# Tuning a minibinder against BolA

A tyrosine on one of the helices of BolA, a DNA-binding transcriptional regulator from a Porticoccaceae bacterium, marks the site for this 83-residue minibinder. Beside that helix lies an exposed strand edge. Every structure and outcome here comes from prediction, and nothing has been measured.

Target sequence: MKEPVKNKIVERLTEEFNPDFLEVINESSSHSVPLGSESHFKVILVSESFVGLNLVQRHRRVYSALSHEMENQIHALTMQTLAPKEWEDQGLKIHNSPVCLSEKV

Starting binder: DESLKREITRYLRRKFGLDDSFEIVVDLVKDKNGRRRIVIMLFKTDKNGNTTVLMFPMPANESNFEKEIERFRDAIREFMREQ

The two are predicted to dock like this:
């Protein structure tokens, strides 16, 4: 299994959130983090489950879903959590800075 | 404890040079086993309105929170570099 931590994150978030969109990326899109390559993930998670929740509440739910992995395998997680409407709105703003996935802005 | 949350926030800003463009939230949560943890969340909103969060946990026993935070130094620095 090439990316066991990444695959477990995908599994847990899919089970918990039934996402409309889920992307789990090794945080480094380049060759910059040799030791921490599986300790820092970037996640984009879009789910109806986030409707009505503020960012702290959303991230509490994400932590709960990933608590085992966060305690044992992941040191830190970088993420965006969106309701589907927010993601559509964000897509309109992204047209002003069109980028490939994993590009930082 | 609000005093501890403020102390951790102040430390993070000074140690890493986190200016006001970063929001720092220190939260108490329970994991799936009911164990209490401190979860630190660093929020950064970019010019397009997109908010990215770096999240990491540490033990709720904070007698040496500086040492615990140091374990995440590279993750914090990488997060700041990406912004």
């Amino acid at each position: 299994m090439k990316e066991p931590v990444k695959n477990k994150i995908v599994e847990r978030l899919t089970e918990e959130f039934n996402p409309d969109f889920l992307e789990v990326i090794n945080e480094s899109s380049s060759h910059s983090v040799p030791l921490g390559s599986e300790s820092h993930f970037k996640v984009i998670l879009v789910s109806e489950s986030f409707v009505g929740l503020n960012l702290v509440q959303r991230h509490r739910r994400v932590y709960s879903a990933l608590s085992h992995e966060m305690e044992n395998q992941i040191h830190a997680l970088t993420m965006q959590t969106l309701a589907p409407k927010e993601w559509e709105d964000q897509g309109l703003k992204i047209h002003n800075s069109p980028v490939c996935l994993s590009e930082k802005v | 404890d609000e005093s501890l949350k403020r102390e951790i926030t102040r430390y993070l800003r000074r140690k890493f040079g986190l200016d006001d463009s970063f929001e720092i939230v220190v939260d108490l949560v329970k994991d799936k086993n009911g164990r209490r943890r401190i979860v630190i969340m660093l929020f950064k909103t970019d010019k397009n309105g997109n908010t990215t969060v770096l999240m990491f946990p540490m033990p709720a026993n904070e007698s040496n929170f500086e040492k615990e935070i140091e374990r995440f130094r590279d993750a914090i620095r990488e997060f700041m570099r990406e912004q």

The binder's third strand pairs with the target's strand, backbone to backbone: binder V53 with target M79, and binder M55 with target L77. The binder's sheet covers the helix carrying the tyrosine, Y63, while its second helix reaches target H75. All mutations are in the binder, and each trial is made on and compared with the baseline, the best design so far.

## Trial 1: F43S and F72K

The pair ranks better and becomes the baseline. On the second strand, serine gives up the phenylalanine's packing on target L55. On the second helix, lysine still lies against target H75 but adds hydrogen bonds to its ring and backbone. Elsewhere, binder N48 gains a backbone hydrogen bond with target K93, T52 bonds to target Q80, and V53 packs on target M79. A polar partner plausibly suits the histidine, but neither mutation can be credited alone.

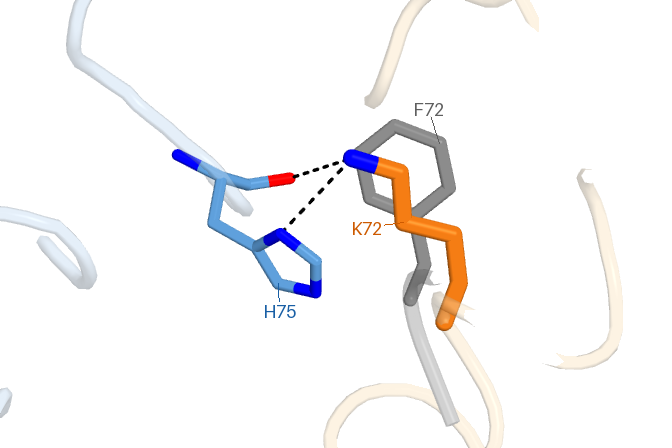
F72K beside target H75, with the old side chain gray, the new one orange and the target's residues blue. Each close-up shows one of several predicted models, with close polar atoms joined by dashes; a bond that most other predictions lack is treated as absent in the text.

## Trial 2: K72H

Histidine ranks about the same, so lysine stays. It keeps the packing and the bond to the backbone of target H75, but not the bond to its ring. The link from binder N48 to target K93 also goes. Neither lost bond appears essential.

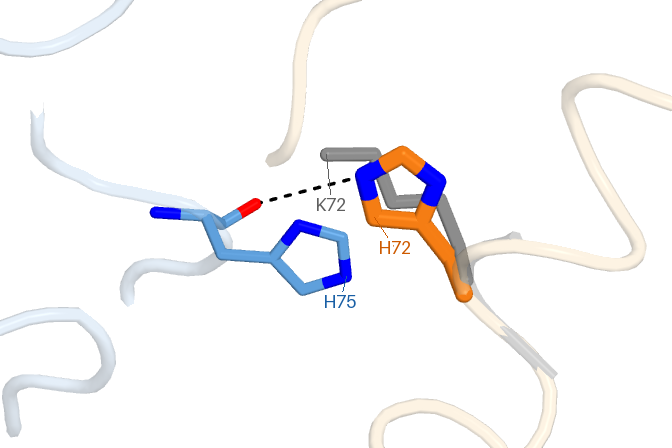
K72H next to target H75.

## Trial 3: V53A

The design ranks better with alanine, which is carried forward. This third-strand residue keeps its backbone pairing and packing with target M79, while losing contact with target H59. Valine usually favors strands, so the gain may reflect tight space, with a lone methyl group letting the chains settle together more easily.

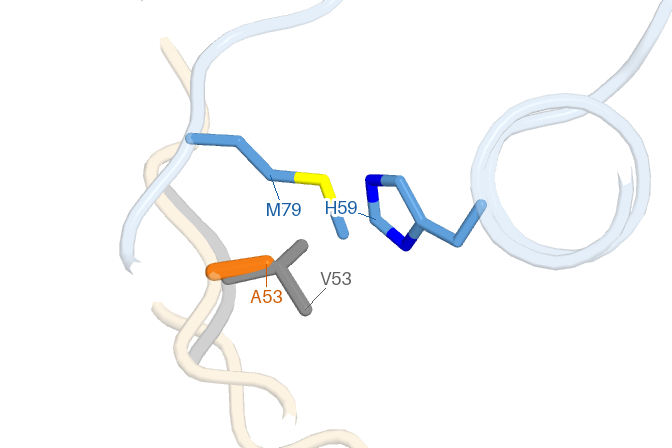
V53A with target H59 and M79.

## Trial 4: M55F and E82Q

Together these rank far worse and are dropped. Phenylalanine preserves the strand pairing and still touches target M79, but trades target Y63 and M70 for H59. Binder N48, T52 and A53 lose contacts too. Glutamine, on the second helix, removes a like-charge approach to target E27, which ought to help. The rigid ring is therefore the likelier culprit, though it is not tested alone.

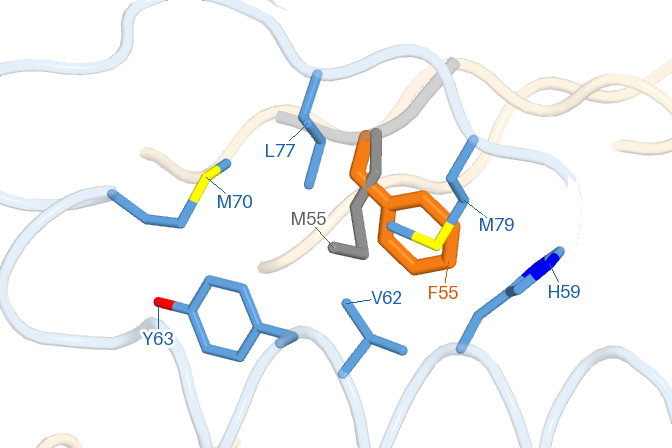
M55F among target H59, V62, Y63, M70, L77 and M79.

## Trial 5: T51N

The ranking hardly moves, and threonine is kept. Asparagine rests on target L55 from the third strand just as threonine does, suggesting that either small polar side chain will serve. Binder A53 picks up target H59, while P57 slips off target Y63.

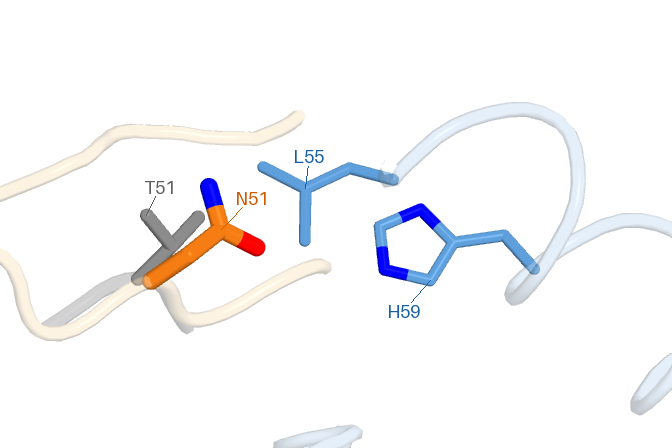
T51N near target L55 and H59.

## Trial 6: N48Q

Glutamine ranks level with the baseline and is not adopted. This loop residue keeps its backbone hydrogen bond with target K93, an interaction that seems indifferent to an extra methylene.

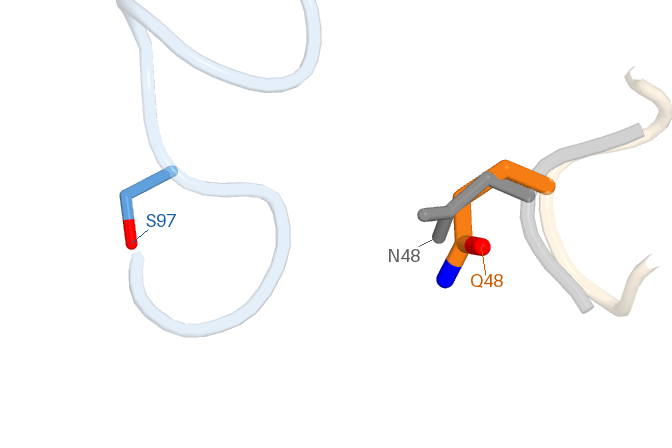
N48Q with target S97.

## Trial 7: K32R

There is no real change in rank, so lysine remains. Neither side chain makes a lasting contact with the target from this loop, and the positive charge is conserved.

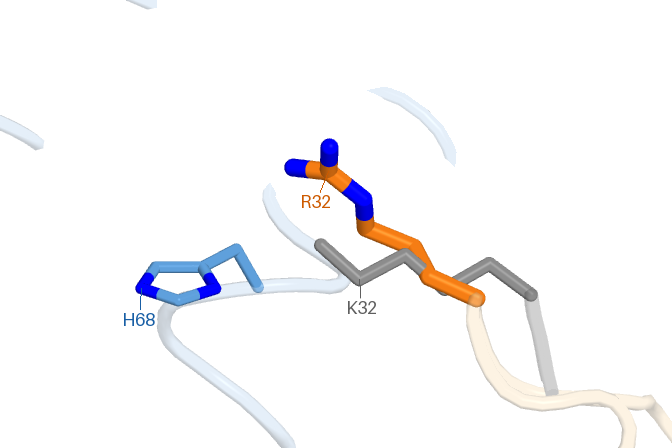
K32R near target H68.

## Trial 8: K72E

The charge reversal ranks about the same and is set aside. Glutamate still packs on target H75 but hydrogen-bonds to target H40 instead. Binder F56 gains target A76, while N48, P57 and R71 lose contacts with target K93, Y63 and H75, respectively. With lysine, histidine and glutamate performing alike, position 72 appears to need no particular charge.

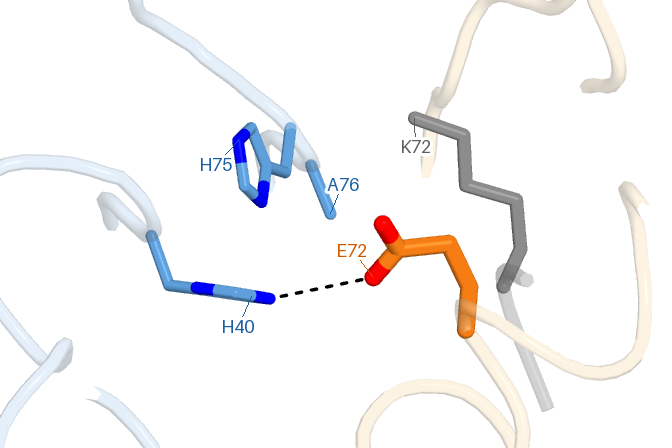
K72E with target H40, H75 and A76.

## Trial 9: K32R and E78Q

This combination ties with the baseline, and neither mutation is kept. Arginine now reaches target H68, to no evident benefit. On the second helix, glutamine lies against target H31 as glutamate does, so that contact probably does not depend on charge.

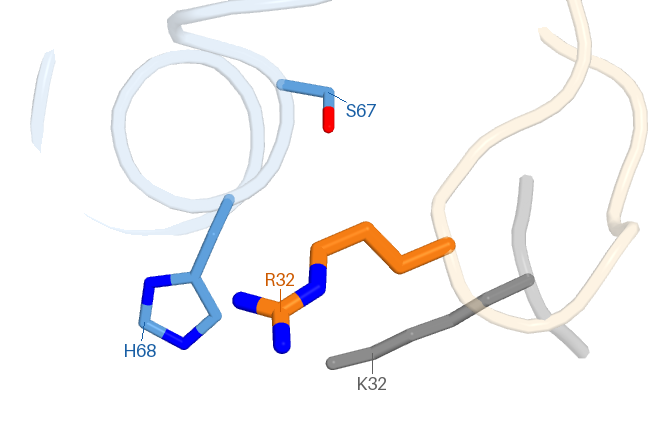
K32R beside target S67 and H68.

## Trial 10: T51N and Q83M

The pair leaves the ranking essentially unchanged and is not retained. Asparagine repeats trial 5: it holds target L55, while binder A53 gains target H59 and P57 loses target Y63. At the binder's C-terminus, methionine finds no stable partner on the target, and neither does the original glutamine.

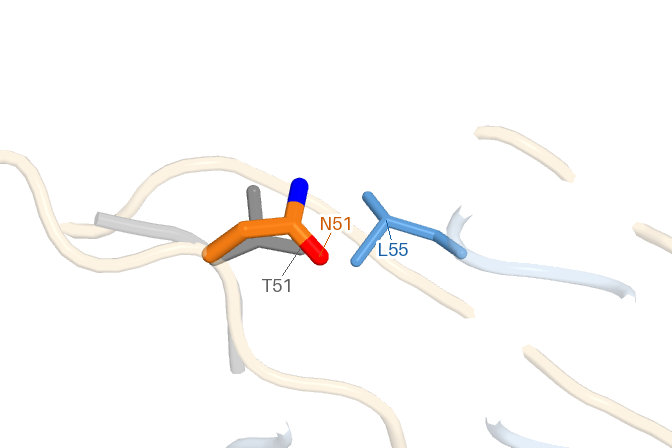
T51N against target L55.

## Trial 11: T51N and N64T

These rank on a par with the baseline, which stands. Asparagine 51 again touches target L55, and loop position 64 stays clear of the target with either side chain. Binder E78 loses its packing on target H31 at no apparent cost.

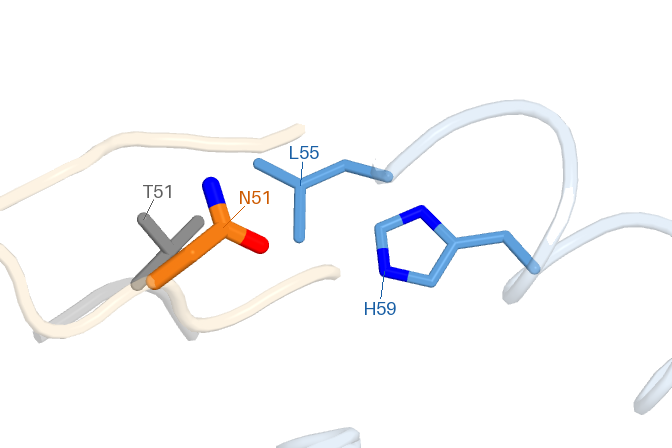
T51N with target L55 and H59.

## Trial 12: M55Y

Tyrosine ranks far worse and is discarded. It keeps the strand pairing, packs on target H59, Y63, L77 and M79, and hydrogen-bonds to the backbone of H59. However, it abandons target M70, and binder N48, A53 and P57 lose target K93, M79 and Y63, respectively. A flexible methionine can bend into the space between the target's helix and strand, whereas a stiff ring with a hydroxyl probably displaces its neighbors.

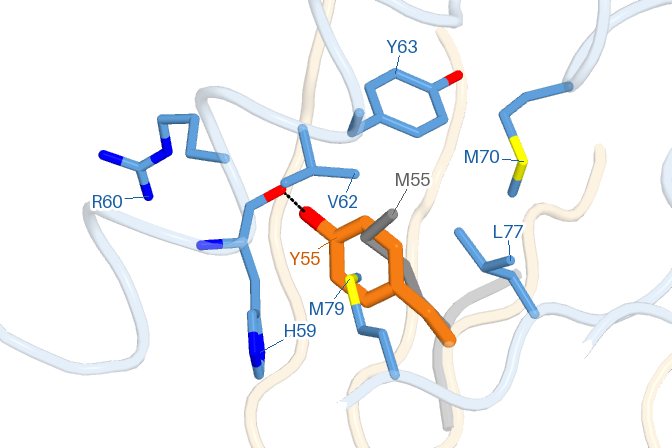
M55Y among target H59, R60, V62, Y63, M70, L77 and M79.

## Trial 13: T51P

With proline the design ranks worse, so threonine stays. Proline keeps target L55 and adds target L82, and binder A53 gains target H59. Yet the bonds from binder N48 and T52 disappear, along with the packing of P57 on target Y63. Since asparagine is tolerated here, the likely problem is proline's constrained backbone and missing amide hydrogen, both awkward in a strand.

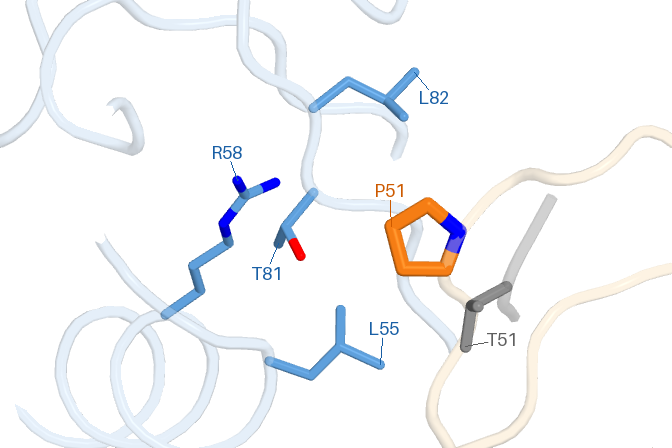
T51P with target L55, R58, T81 and L82.

## Trial 14: R37Q and N48T

The rank is much the same, and the baseline is unchanged. Glutamine, on the second strand, gives up arginine's packing and salt bridge with target E71. Threonine keeps the backbone bond with target K93, though binder T52 loses its bond to target Q80. The salt bridge seems dispensable, perhaps because water competes for both charges.

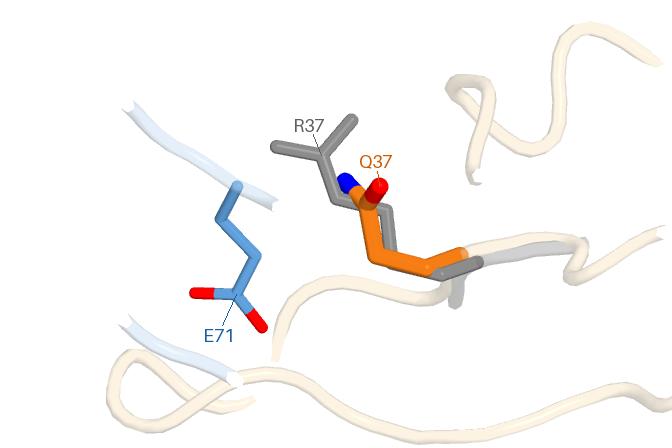
R37Q near target E71.

## Trial 15: M41Y

This mutation ranks better and joins the baseline. From the second strand, methionine touches only target H59, whereas tyrosine spans target H59, R60, Y63 and M79. Binder A53 also regains target H59, while T52 loses target Q80. A broad ring with a polar tip plausibly suits this mixed aromatic and charged surface, and it seems to have room here that it lacks at position 55.

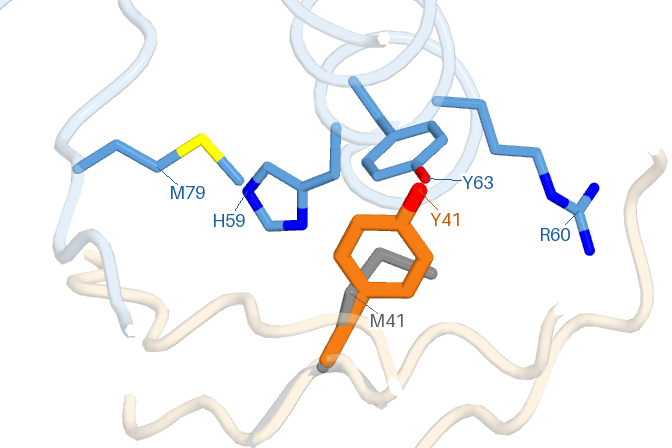
M41Y against target H59, R60, Y63 and M79.

## Trial 16: D31E

Glutamate ranks neither better nor worse, and aspartate is kept. The longer side chain reaches from the first strand to pack on target E71, but still places one negative charge beside another. Any repulsion presumably persists.

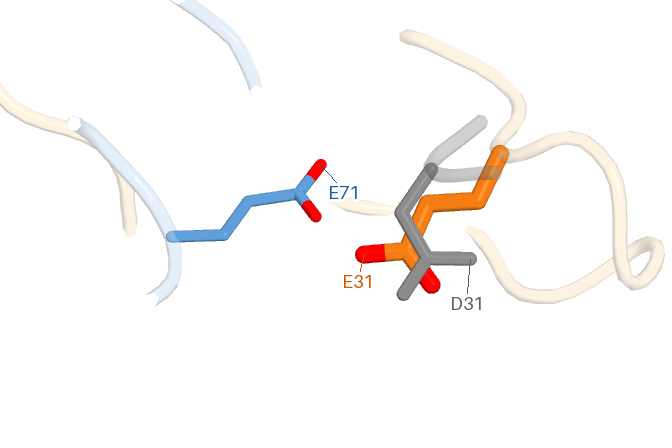
D31E beside target E71.

## Trial 17: R71Q

The swap makes no appreciable difference to the rank and is left out. The backbone hydrogen bond between this second-helix position and target H75 survives, so arginine's charge appears to add little.

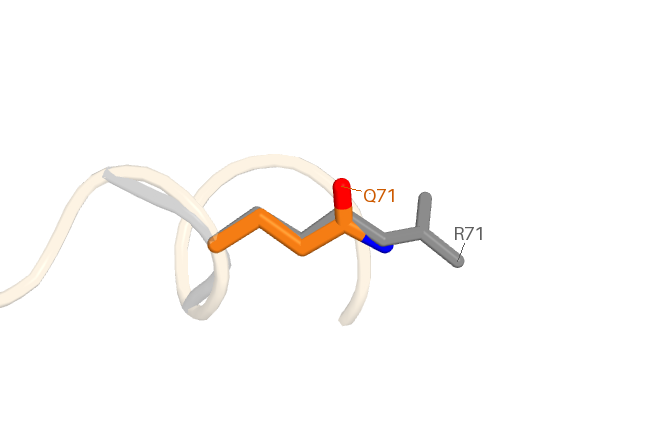
R71Q, with no target residue close enough to be drawn.

## Trial 18: Y41A

Alanine ranks worse, and tyrosine is retained. The methyl group only grazes target H59 and leaves target R60, Y63 and M79 without the ring's cover. Binder A53 and L54 lose target H59 and T78, and new contacts from T52 to target Q80 and F79 to target T78 do not compensate. Tyrosine outranks both methionine and alanine, supporting the idea that broad coverage matters here.

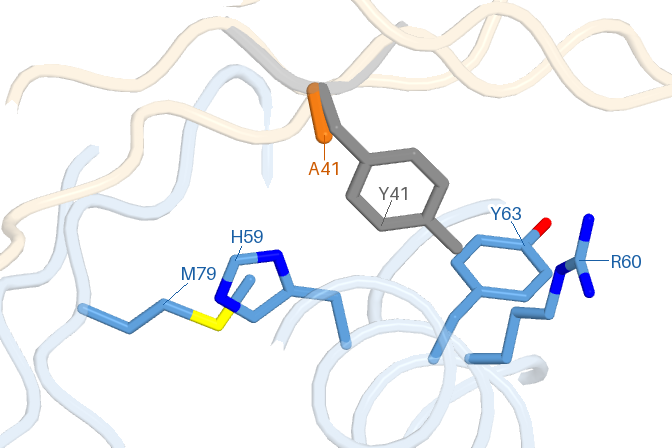
Y41A with target H59, R60, Y63 and M79.

## Trial 19: K32Y and M55F

The two rank worse and are not carried forward. In the loop, where lysine just brushes target H68, tyrosine packs on target S67 and H68 and makes a backbone hydrogen bond with S67. Phenylalanine this time keeps target Y63, M70 and M79 and adds V62 and L77. Binder V29 gains target Y63, and R37 has its salt bridge with target E71 again.

Against these gains, binder Y41 loses target R60, A53 loses target H59, and K72 loses its bond to the ring of target H75. Crowding at position 55 would fit the earlier aromatic variants, but a cost from K32Y cannot be excluded.

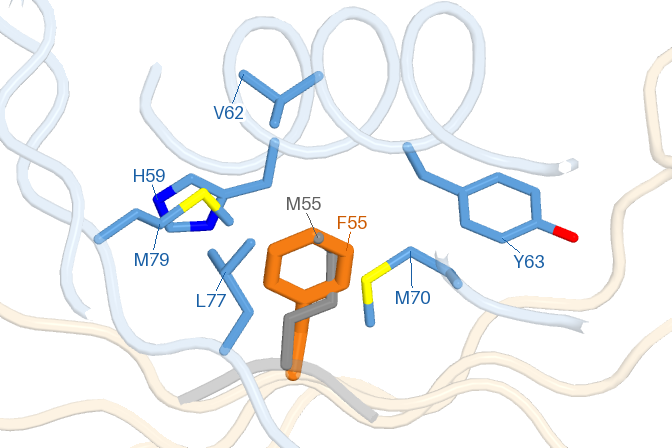
M55F surrounded by target H59, V62, Y63, M70, L77 and M79.

## The resulting design

The best design is the baseline from trial 15, carrying M41Y, F43S, V53A and F72K. It ranks far better than the start, and its interface is predicted with confidence.

Final binder: DESLKREITRYLRRKFGLDDSFEIVVDLVKDKNGRRRIVIYLSKTDKNGNTTALMFPMPANESNFEKEIERKRDAIREFMREQ

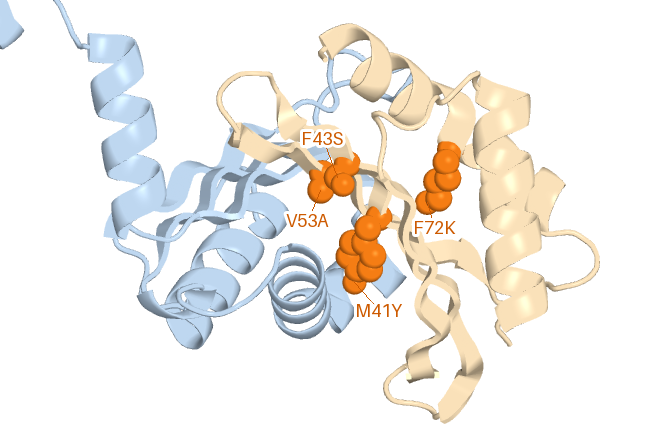
The final complex, with the target pale blue, the binder pale orange and the side chains that differ from the start as orange spheres.

## What this target wants from a binder

The predictions favor a strand paired with target L77 and M79, with side chains sized to fit the neighboring helix. Binder position 53 does better with alanine than valine. Position 55 does best with flexible methionine, reaching target Y63, M70 and M79. The place for an aromatic ring is position 41, where tyrosine covers target H59, R60, Y63 and M79.

Around this core, binder V39 and P57 rest on target Y63, V25 rests on target V56, and D27 forms a salt bridge with target R60, though none of these is varied. Position 72 accepts polar side chains of either charge beside target H75, with lysine first arriving in a joint gain with S43. Position 51 takes threonine or asparagine against target L55.

The models argue against aromatic rings at position 55, proline at 51 and trimming 41 to alanine. The peripheral polar swaps tried here change little, and added contacts do not help when they appear to unsettle the core.